User: The target is an Snf7 family protein from Mesangiospermae: MGNTEKLLNQIMELKFTSKSLQRQARKCNKDEKSEKLKVKKAIEKGNMDGARIYAENTIRKRTEQMNYLRLASRLDAVAARLDTQAKMFTINKSMSNIVNL

The starting nanobody, numbered sequentially along its chain, is: QVQLQESGGGLVQAGGSLRLSCAASGTLSRFQTMGWYRQAPGKERELVAGILRIGVTNYADSVKGRFTISRDNAKNTVYLQMNSLKPEDTAVYYCAVGREVGLFREEDFDYWGQGTQVTVSS

Folding the sequences together gives this model.
């Protein structure tokens, strides 16, 4: 089994997981917007206890979104470093063949 | 339908070690998120350790350096190596798995085991 194939598979898995986290972050953003609307409507109706609950939910969803995006960013950085290493390995192999001729 | 089989719990003296295992069966699902929670009598359930399919881990502060989580993706199995056990580690330990990538919160897990008792005596 080739080490290059294993490296390419690892890069693919990292990118897939990052996209999954970004999808989760978009769900959190959508939920946050929904909770913000509930805050507005509760205030308009004078329901200040309900407004406080919905505001707390808004903050929670924003924090969740940020946590998903932070992890996705770390995985993208790792994938980019591995992709660069894979390209450098191929370039060095090609240059070695030229030098030996 | 997913079934979780936990094993490796029991009674051990302080300073000892145990290894918990949990195998998921009954489906071909690829679980993205796996972890261990514990609950001592009179306490809320708490995260012990979690691991993503790609190998990203998270540990409770109380177990860092003593516990190691690992997984075998081919077997749909998660492990918890528990070293330097203390009486305060005494709890029922639950394995949990989730289909989507999560951050190891209780709501990030879709399936939970029945729990295994770990008792650490002084």
């Amino acid at each position: 089994m080739g080490n290059t194939e294993k490296l390419l598979n690892q890069i693919m898995e990292l990118k897939f997981t990052s996209k999954s986290l970004q999808r989760q972050a978009r769900k959190c953003n959508k939920d946050e917007k929904s909770e913000k609307l509930k805050v507005k409507k509760a205030i308009e109706k004078g329901n200040m206890d309900g407004a406080r609950i919905y505001a707390e939910n808004t903050i929670r969803k924003r924090t969740e979104q940020m946590n998903y995006l932070r992890l996705a960013s770390r995985l993208d950085a790792v994938a980019a470093r591995l992709d660069t290493q894979a390209k450098m390995f191929t370039i060095n192999k090609s240059m070695s063949n030229i030098v030996n001729l | 339908q997913v079934q979780l089989q936990e094993s490796g719990g029991g009674l051990v003296q302080a300073g000892g070690s145990l290894r918990l295992s949990c195998a998921a069966s009954g489906t071909l699902s690829r679980f993205q998120t796996m972890g261990w929670y514990r609950q001592a009598p009179g306490k809320e359930r708490e995260l012990v350790a979690g691991i993503l399919r790609i190998g990203v881990t998270n540990y409770a502060d109380s177990v860092k350096g003593r516990f190691t989580i690992s997984r075998d993706n081919a077997k749909n199995t998660v492990y918890l190596q528990m070293n330097s056990l203390k009486p305060e580690d005494t709890a029922v330990y639950y394995c949990a798995v989730g289909r989507e990538v999560g951050l190891f919160r209780e709501e990030d897990f879709d399936y939970w085991g029945q729990g295994t008792q770990v008792t650490v005596s002084s």

Advisor: Every structure and every effect on binding described here is a computational prediction, not a measurement.

User: What does R105H do in the binder's CDR3?

Advisor: R105H is predicted to bind more weakly than the starting design. The arginine lies against target E64, forms a salt bridge with it and hydrogen-bonds to target Y68. The mutant has no reliable pose, but histidine, shorter and mostly uncharged, probably cannot replace those interactions.

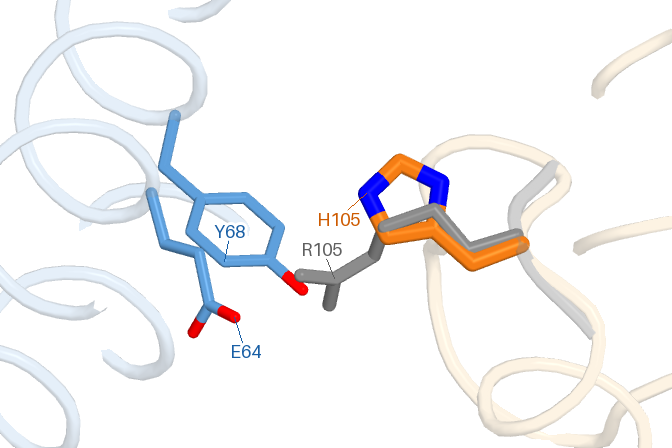
R105H is overlaid on the earlier pose, with the old side chain gray, the new one orange and target E64 and Y68 blue. The close-ups each come from a single predicted structure, whose polar contacts are dashed; the discussion ignores those that don't recur across predictions.

User: What about R53Y in CDR2 together with L103A in CDR3?

Advisor: This mutant scores far below the starting design. Binder R53 only grazes target E13, whereas L103 rests against target N67 and Y68. Alanine plausibly gives up that packing, but the new pose is uncertain and the two effects cannot be separated.

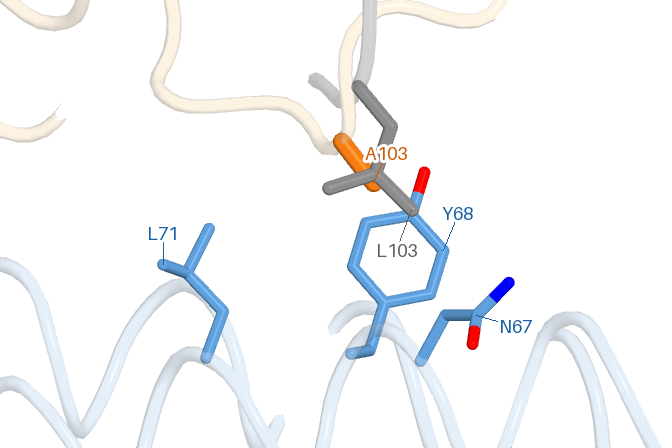
L103A is shown with target N67, Y68 and L71.

User: How does L52F in CDR2 fare with V101P in CDR3?

Advisor: Predicted affinity rises, and this mutant becomes the running best. L52 hardly reaches target L71, while the larger F52 packs against both T17 and L71. P101 keeps valine's contacts with target T17, S20 and L21 and its backbone hydrogen bond to Q24. Elsewhere, binder V56 gains contact with target L75, binder E100 loses its hydrogen bond to Q24, and binder R105 packs less against E64. Fuller packing and a stiffer loop may both help, though neither substitution is tested alone.

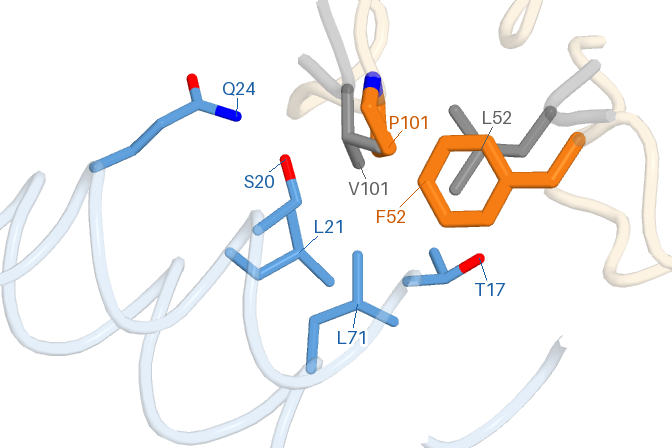
L52F and V101P are shown with target T17, S20, L21, Q24 and L71.

User: With those carried forward, what does V56A do in CDR2?

Advisor: V56A is predicted to be strongly deleterious. Valine covers target L75, and alanine is probably too short to maintain that hydrophobic contact, although the mutant cannot be placed with confidence.

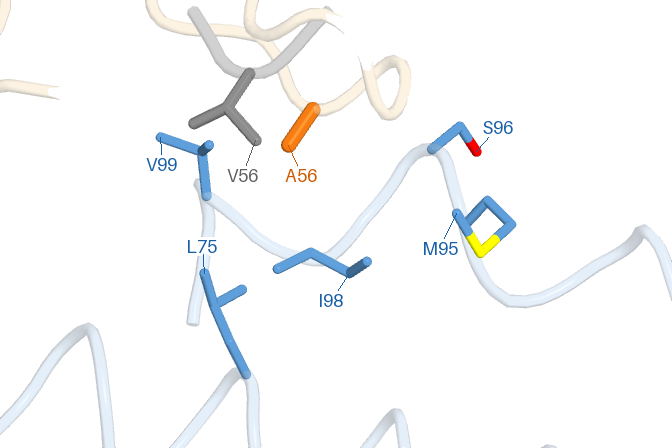
V56A is shown with target L75, M95, S96, I98 and V99.

User: And L103F?

Advisor: L103F is expected to be a weaker binder than the running best. Leucine fits against target N67 and Y68, while phenylalanine yields no dependable pose. Both are hydrophobic, so the ring's size or flat shape may be the difficulty.

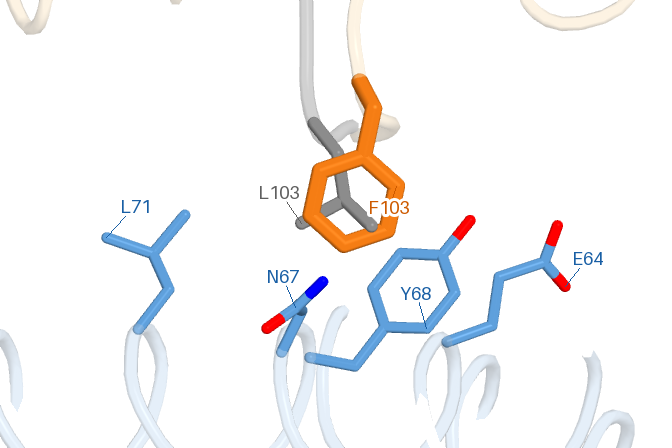
L103F is shown with target E64, N67, Y68 and L71.

User: What happens with I54P in CDR2?

Advisor: Predicted affinity falls steeply. I54 lies across target E13, L14, T17 and L75, and the mutant's placement is unresolved. Proline restricts the backbone and removes its amide hydrogen, so it may distort the loop as well as sacrifice packing.

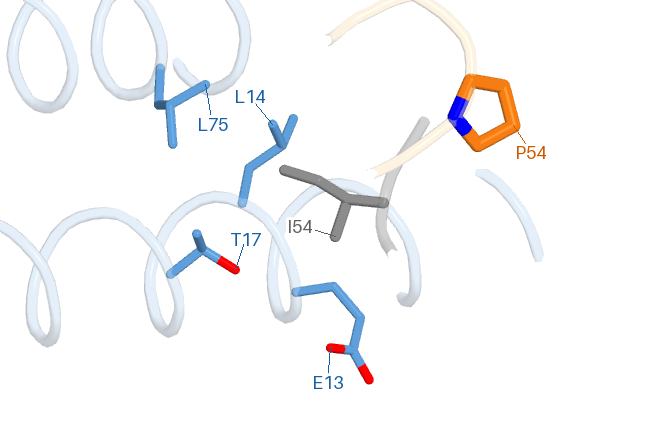
I54P is overlaid on the earlier pose beside target E13, L14, T17 and L75.

User: How does L103I compare?

Advisor: L103I is predicted to bind much more tightly and joins the running best. Isoleucine keeps leucine's contacts with target N67 and Y68 and adds E64 and L71. Binder F104 also settles against L71, and binder R53 gains a salt bridge to target E13, although P101 loses its packing with target L21. Leucine and isoleucine are isomers, so the gain likely comes from shape: branching next to the backbone seems to suit this helix surface.

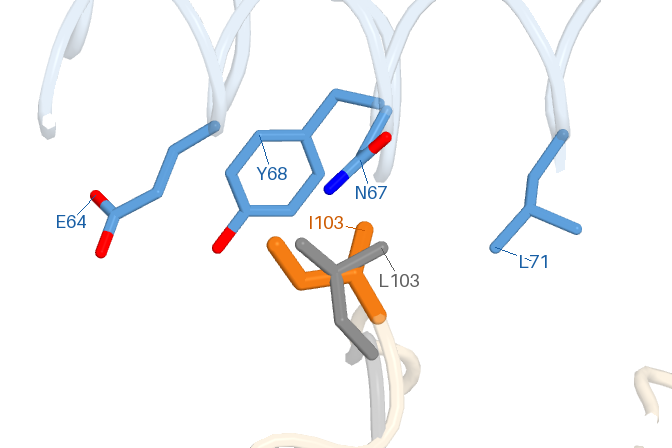
L103I is shown with target E64, N67, Y68 and L71.

User: What does F104P do next door?

Advisor: F104P scores far below the running best. It removes the ring that leans on target L71, and no trustworthy pose emerges. Lost hydrophobic contact, a distorted CDR3 backbone or both could be responsible.

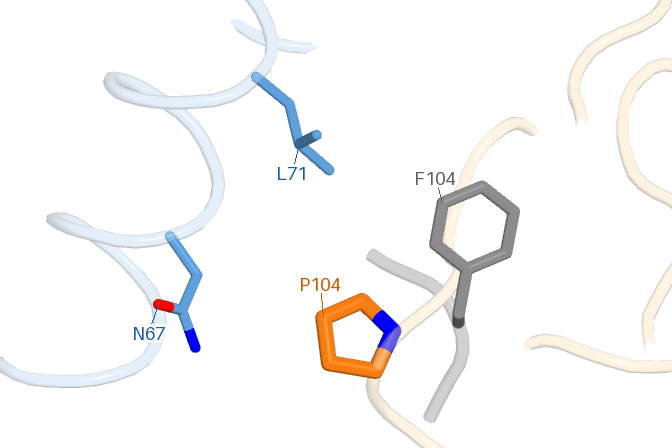
F104P is overlaid on the earlier pose beside target N67 and L71.

User: And G102S, in the same loop?

Advisor: G102S is predicted to be neutral, so glycine stays. Like glycine, serine only brushes target L21, Y68 and L71. Binder P101 regains packing with L21 while binder R105 loses its hydrogen bond to Y68, changes that may offset each other.

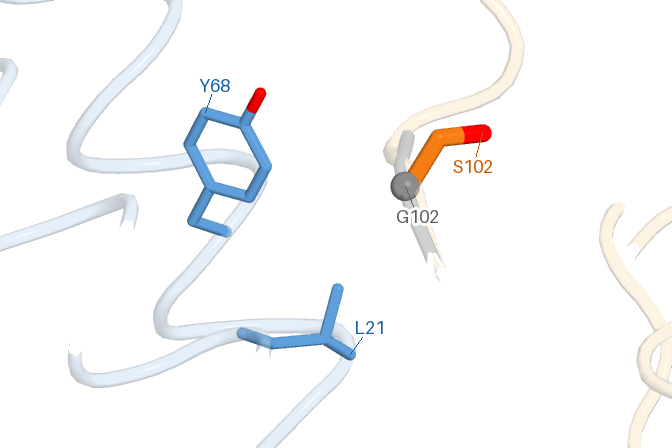
G102S is shown with target L21 and Y68.

User: What about P101Y combined with G102V?

Advisor: This mutant is expected to be a much weaker binder. P101 sits against target T17 and S20, with a backbone hydrogen bond to Q24, and G102 skims the surface beside it. Larger side chains could crowd or reshape this part of CDR3, but the pose is uncertain and neither substitution can be singled out.

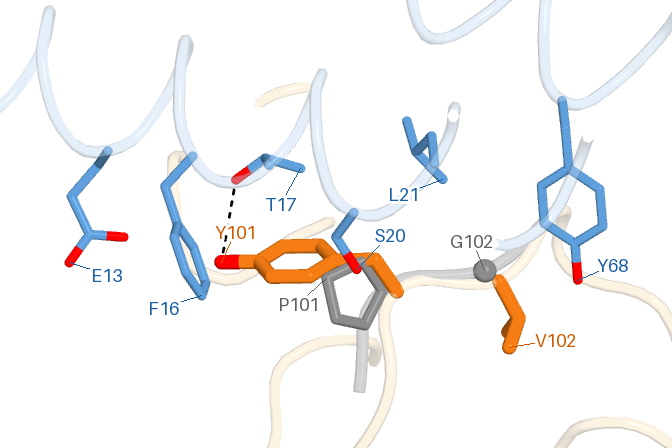
P101Y and G102V are shown with target E13, F16, T17, S20, L21 and Y68.

User: What does G102R do by itself?

Advisor: G102R is predicted to be deleterious. Despite its length, arginine adds only a glancing contact with target Q24. Meanwhile, binder F52 loses its packing with target L75, and the hydrogen bonds from P101 to target Q24 and from R105 to target Y68 disappear. Accommodating a large residue here appears to disturb other contacts.

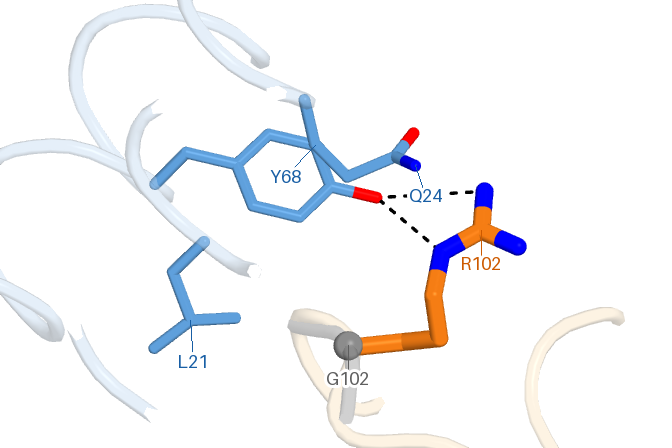
G102R is shown with target L21, Q24 and Y68.

User: How do G102V and R105Y fare together?

Advisor: Predicted affinity falls sharply. Tyrosine cannot reproduce arginine's salt bridge to target E64, and valine may restrict a backbone that glycine leaves flexible. Without a reliable pose or either single mutant, their shares of the loss are unknown.

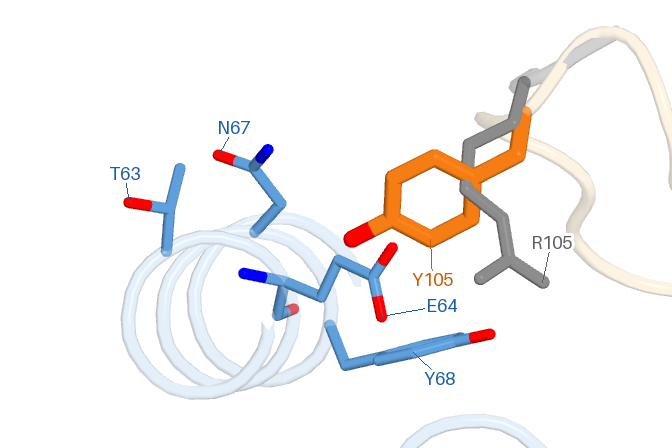
R105Y is overlaid on the earlier pose beside target T63, E64, N67 and Y68.

User: What about I103N?

Advisor: I103N is predicted to bind far more weakly. Isoleucine nestles among target E64, N67, Y68 and L71. The mutant has no clear placement, but burying a polar amide there would probably be costly unless it found hydrogen-bond partners.

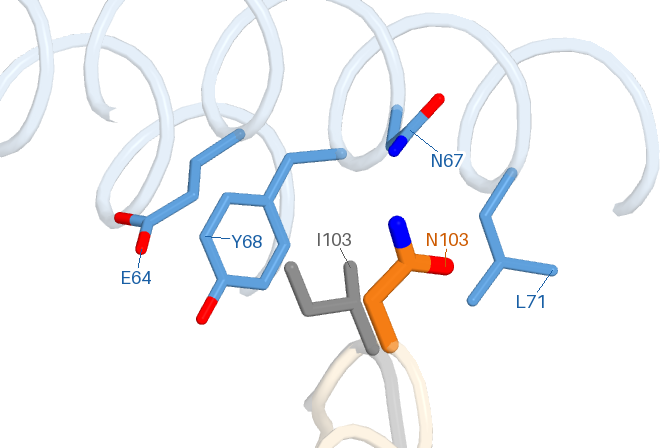
I103N is shown with target E64, N67, Y68 and L71.

User: And P101F with I103T?

Advisor: The pair scores far below the running best. Phenylalanine replaces the compact proline facing target T17 and S20. Threonine keeps isoleucine's branching but offers less hydrophobic surface to target Y68 and L71. Either could hurt, and the modelled pose is too uncertain to tell.

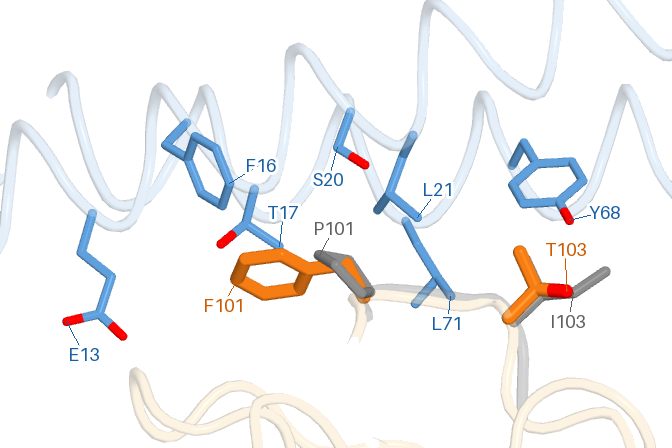
P101F and I103T are overlaid on the earlier pose beside target residues including T17, S20, Y68 and L71.

User: What does V56Y do?

Advisor: V56Y is expected to be a far weaker binder. Tyrosine keeps valine's contact with target L75, extends to L71 and R74, and hydrogen-bonds to R74. Binder I54 and P101 gain packing, and binder D108 gains a hydrogen bond to target Y68. However, the binder loses R53's salt bridge to target E13, T57's backbone hydrogen bond to R74 and I103's packing against L71. The ring may shift the binder away from more valuable interactions, though the contacts alone do not explain so large a drop.

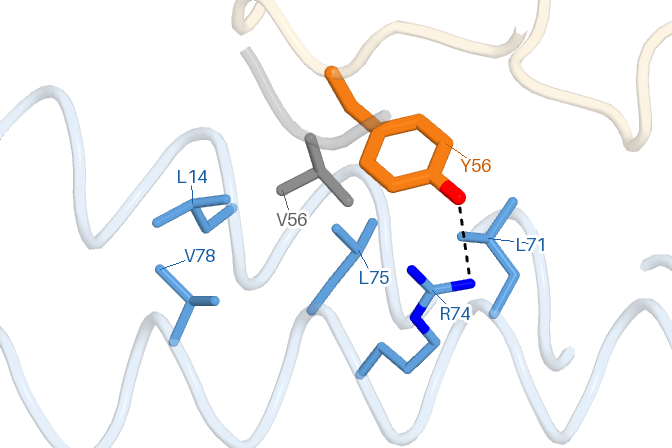
V56Y is shown with target L14, L71, R74, L75 and V78.

User: How does F104Y compare?

Advisor: Predicted affinity falls with F104Y. Phenylalanine packs against target L71, whereas tyrosine scarcely meets it, even as binder P101 regains target L21. The added hydroxyl may keep the ring from settling on this hydrophobic patch.

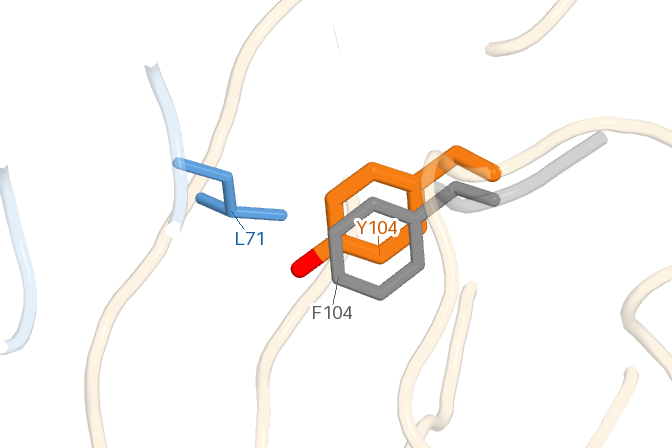
F104Y is shown with target L71.

User: What about I54V?

Advisor: I54V is predicted to be beneficial and is carried into the running best. Valine, one carbon smaller, retains contact with target E13 and L14 but gives up L75. No new contact explains the gain; the smaller branched side chain may simply fit more easily.

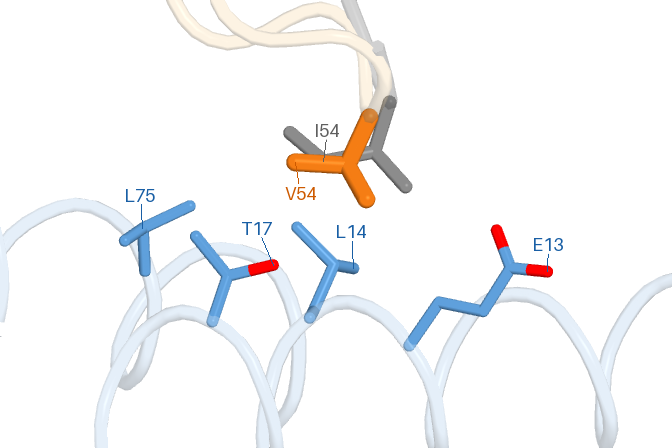
I54V is shown with target E13, L14, T17 and L75.

User: On that background, what does I103L do?

Advisor: I103L scores below the running best. Leucine holds on to target N67 and Y68 but loses E64 and L71, and binder N58 and F104 also stop packing against L71. This supports the idea that isoleucine's shape helps seat other binder residues.

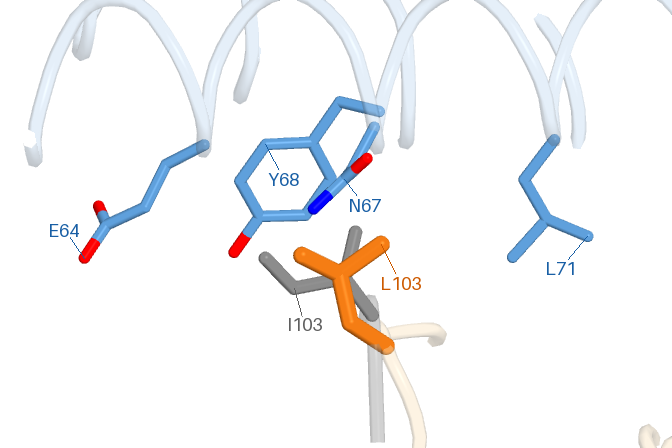
I103L is shown with target E64, N67, Y68 and L71.

User: And F52L with P101V?

Advisor: This mutant is predicted to bind more weakly. F52 spans target T17, L21, L71 and L75, while leucine merely grazes T17 and L71. V101 keeps proline's contacts apart from target S20. Binder V54 and V56 gain some packing, but N58 and F104 lose theirs with L71. The missing ring is a plausible cause, although the substitutions again change together.

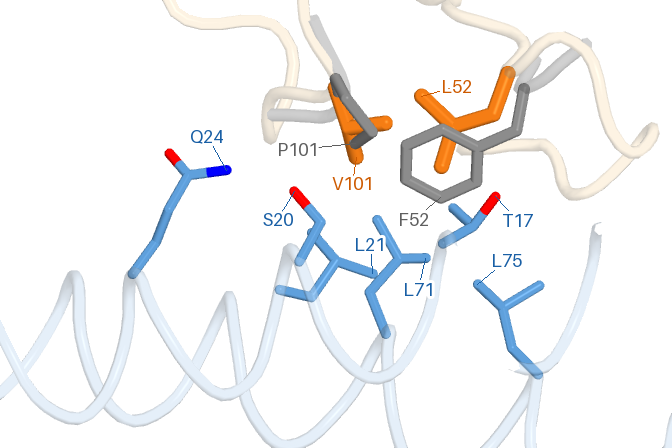
F52L and P101V are shown with target T17, S20, L21, Q24, L71 and L75.

User: Which design is best overall?

Advisor: The design carrying L52F, I54V, V101P and L103I has a confidently modelled interface and is expected to be a much stronger binder than the start: QVQLQESGGGLVQAGGSLRLSCAASGTLSRFQTMGWYRQAPGKERELVAGIFRVGVTNYADSVKGRFTISRDNAKNTVYLQMNSLKPEDTAVYYCAVGREPGIFREEDFDYWGQGTQVTVSS

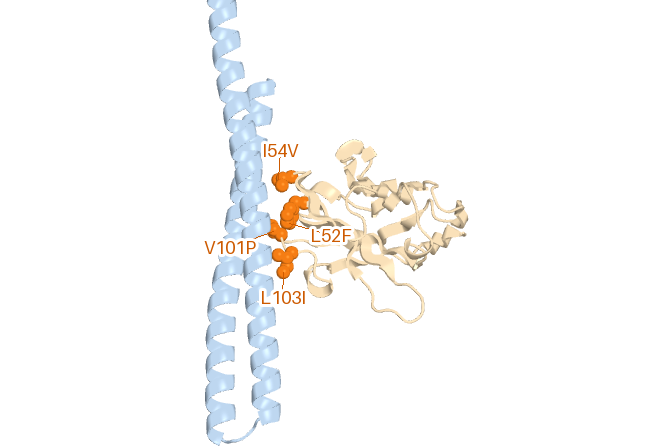
The final complex shows the target in pale blue, the binder in pale orange and the substituted side chains as orange spheres.

User: What does this target want from a binder?

Advisor: The predictions favor closely fitted hydrophobic side chains against the target's helices, especially around T17, L21, Y68, L71 and L75. In the binder's CDR2, that means valine at 54 and 56, and phenylalanine at 52, which is favored jointly with proline at 101. In CDR3, they favor glycine or serine at 102, phenylalanine at 104 and, most clearly, isoleucine at 103.

Polar interactions border this packing. Binder R53 pairs with target E13, and binder R105 engages target E64 and Y68, so arginine appears worth keeping at both positions. The backbones of binder T57 and P101 hydrogen-bond to target R74 and Q24, respectively.

The predictions disfavor proline at 54 or 104, alanine or tyrosine at 56, arginine at 102, asparagine or phenylalanine at 103, tyrosine at 104 and histidine at 105. They favor matching shape over adding bulk, since a side chain that reaches more of the target can still cost interactions elsewhere.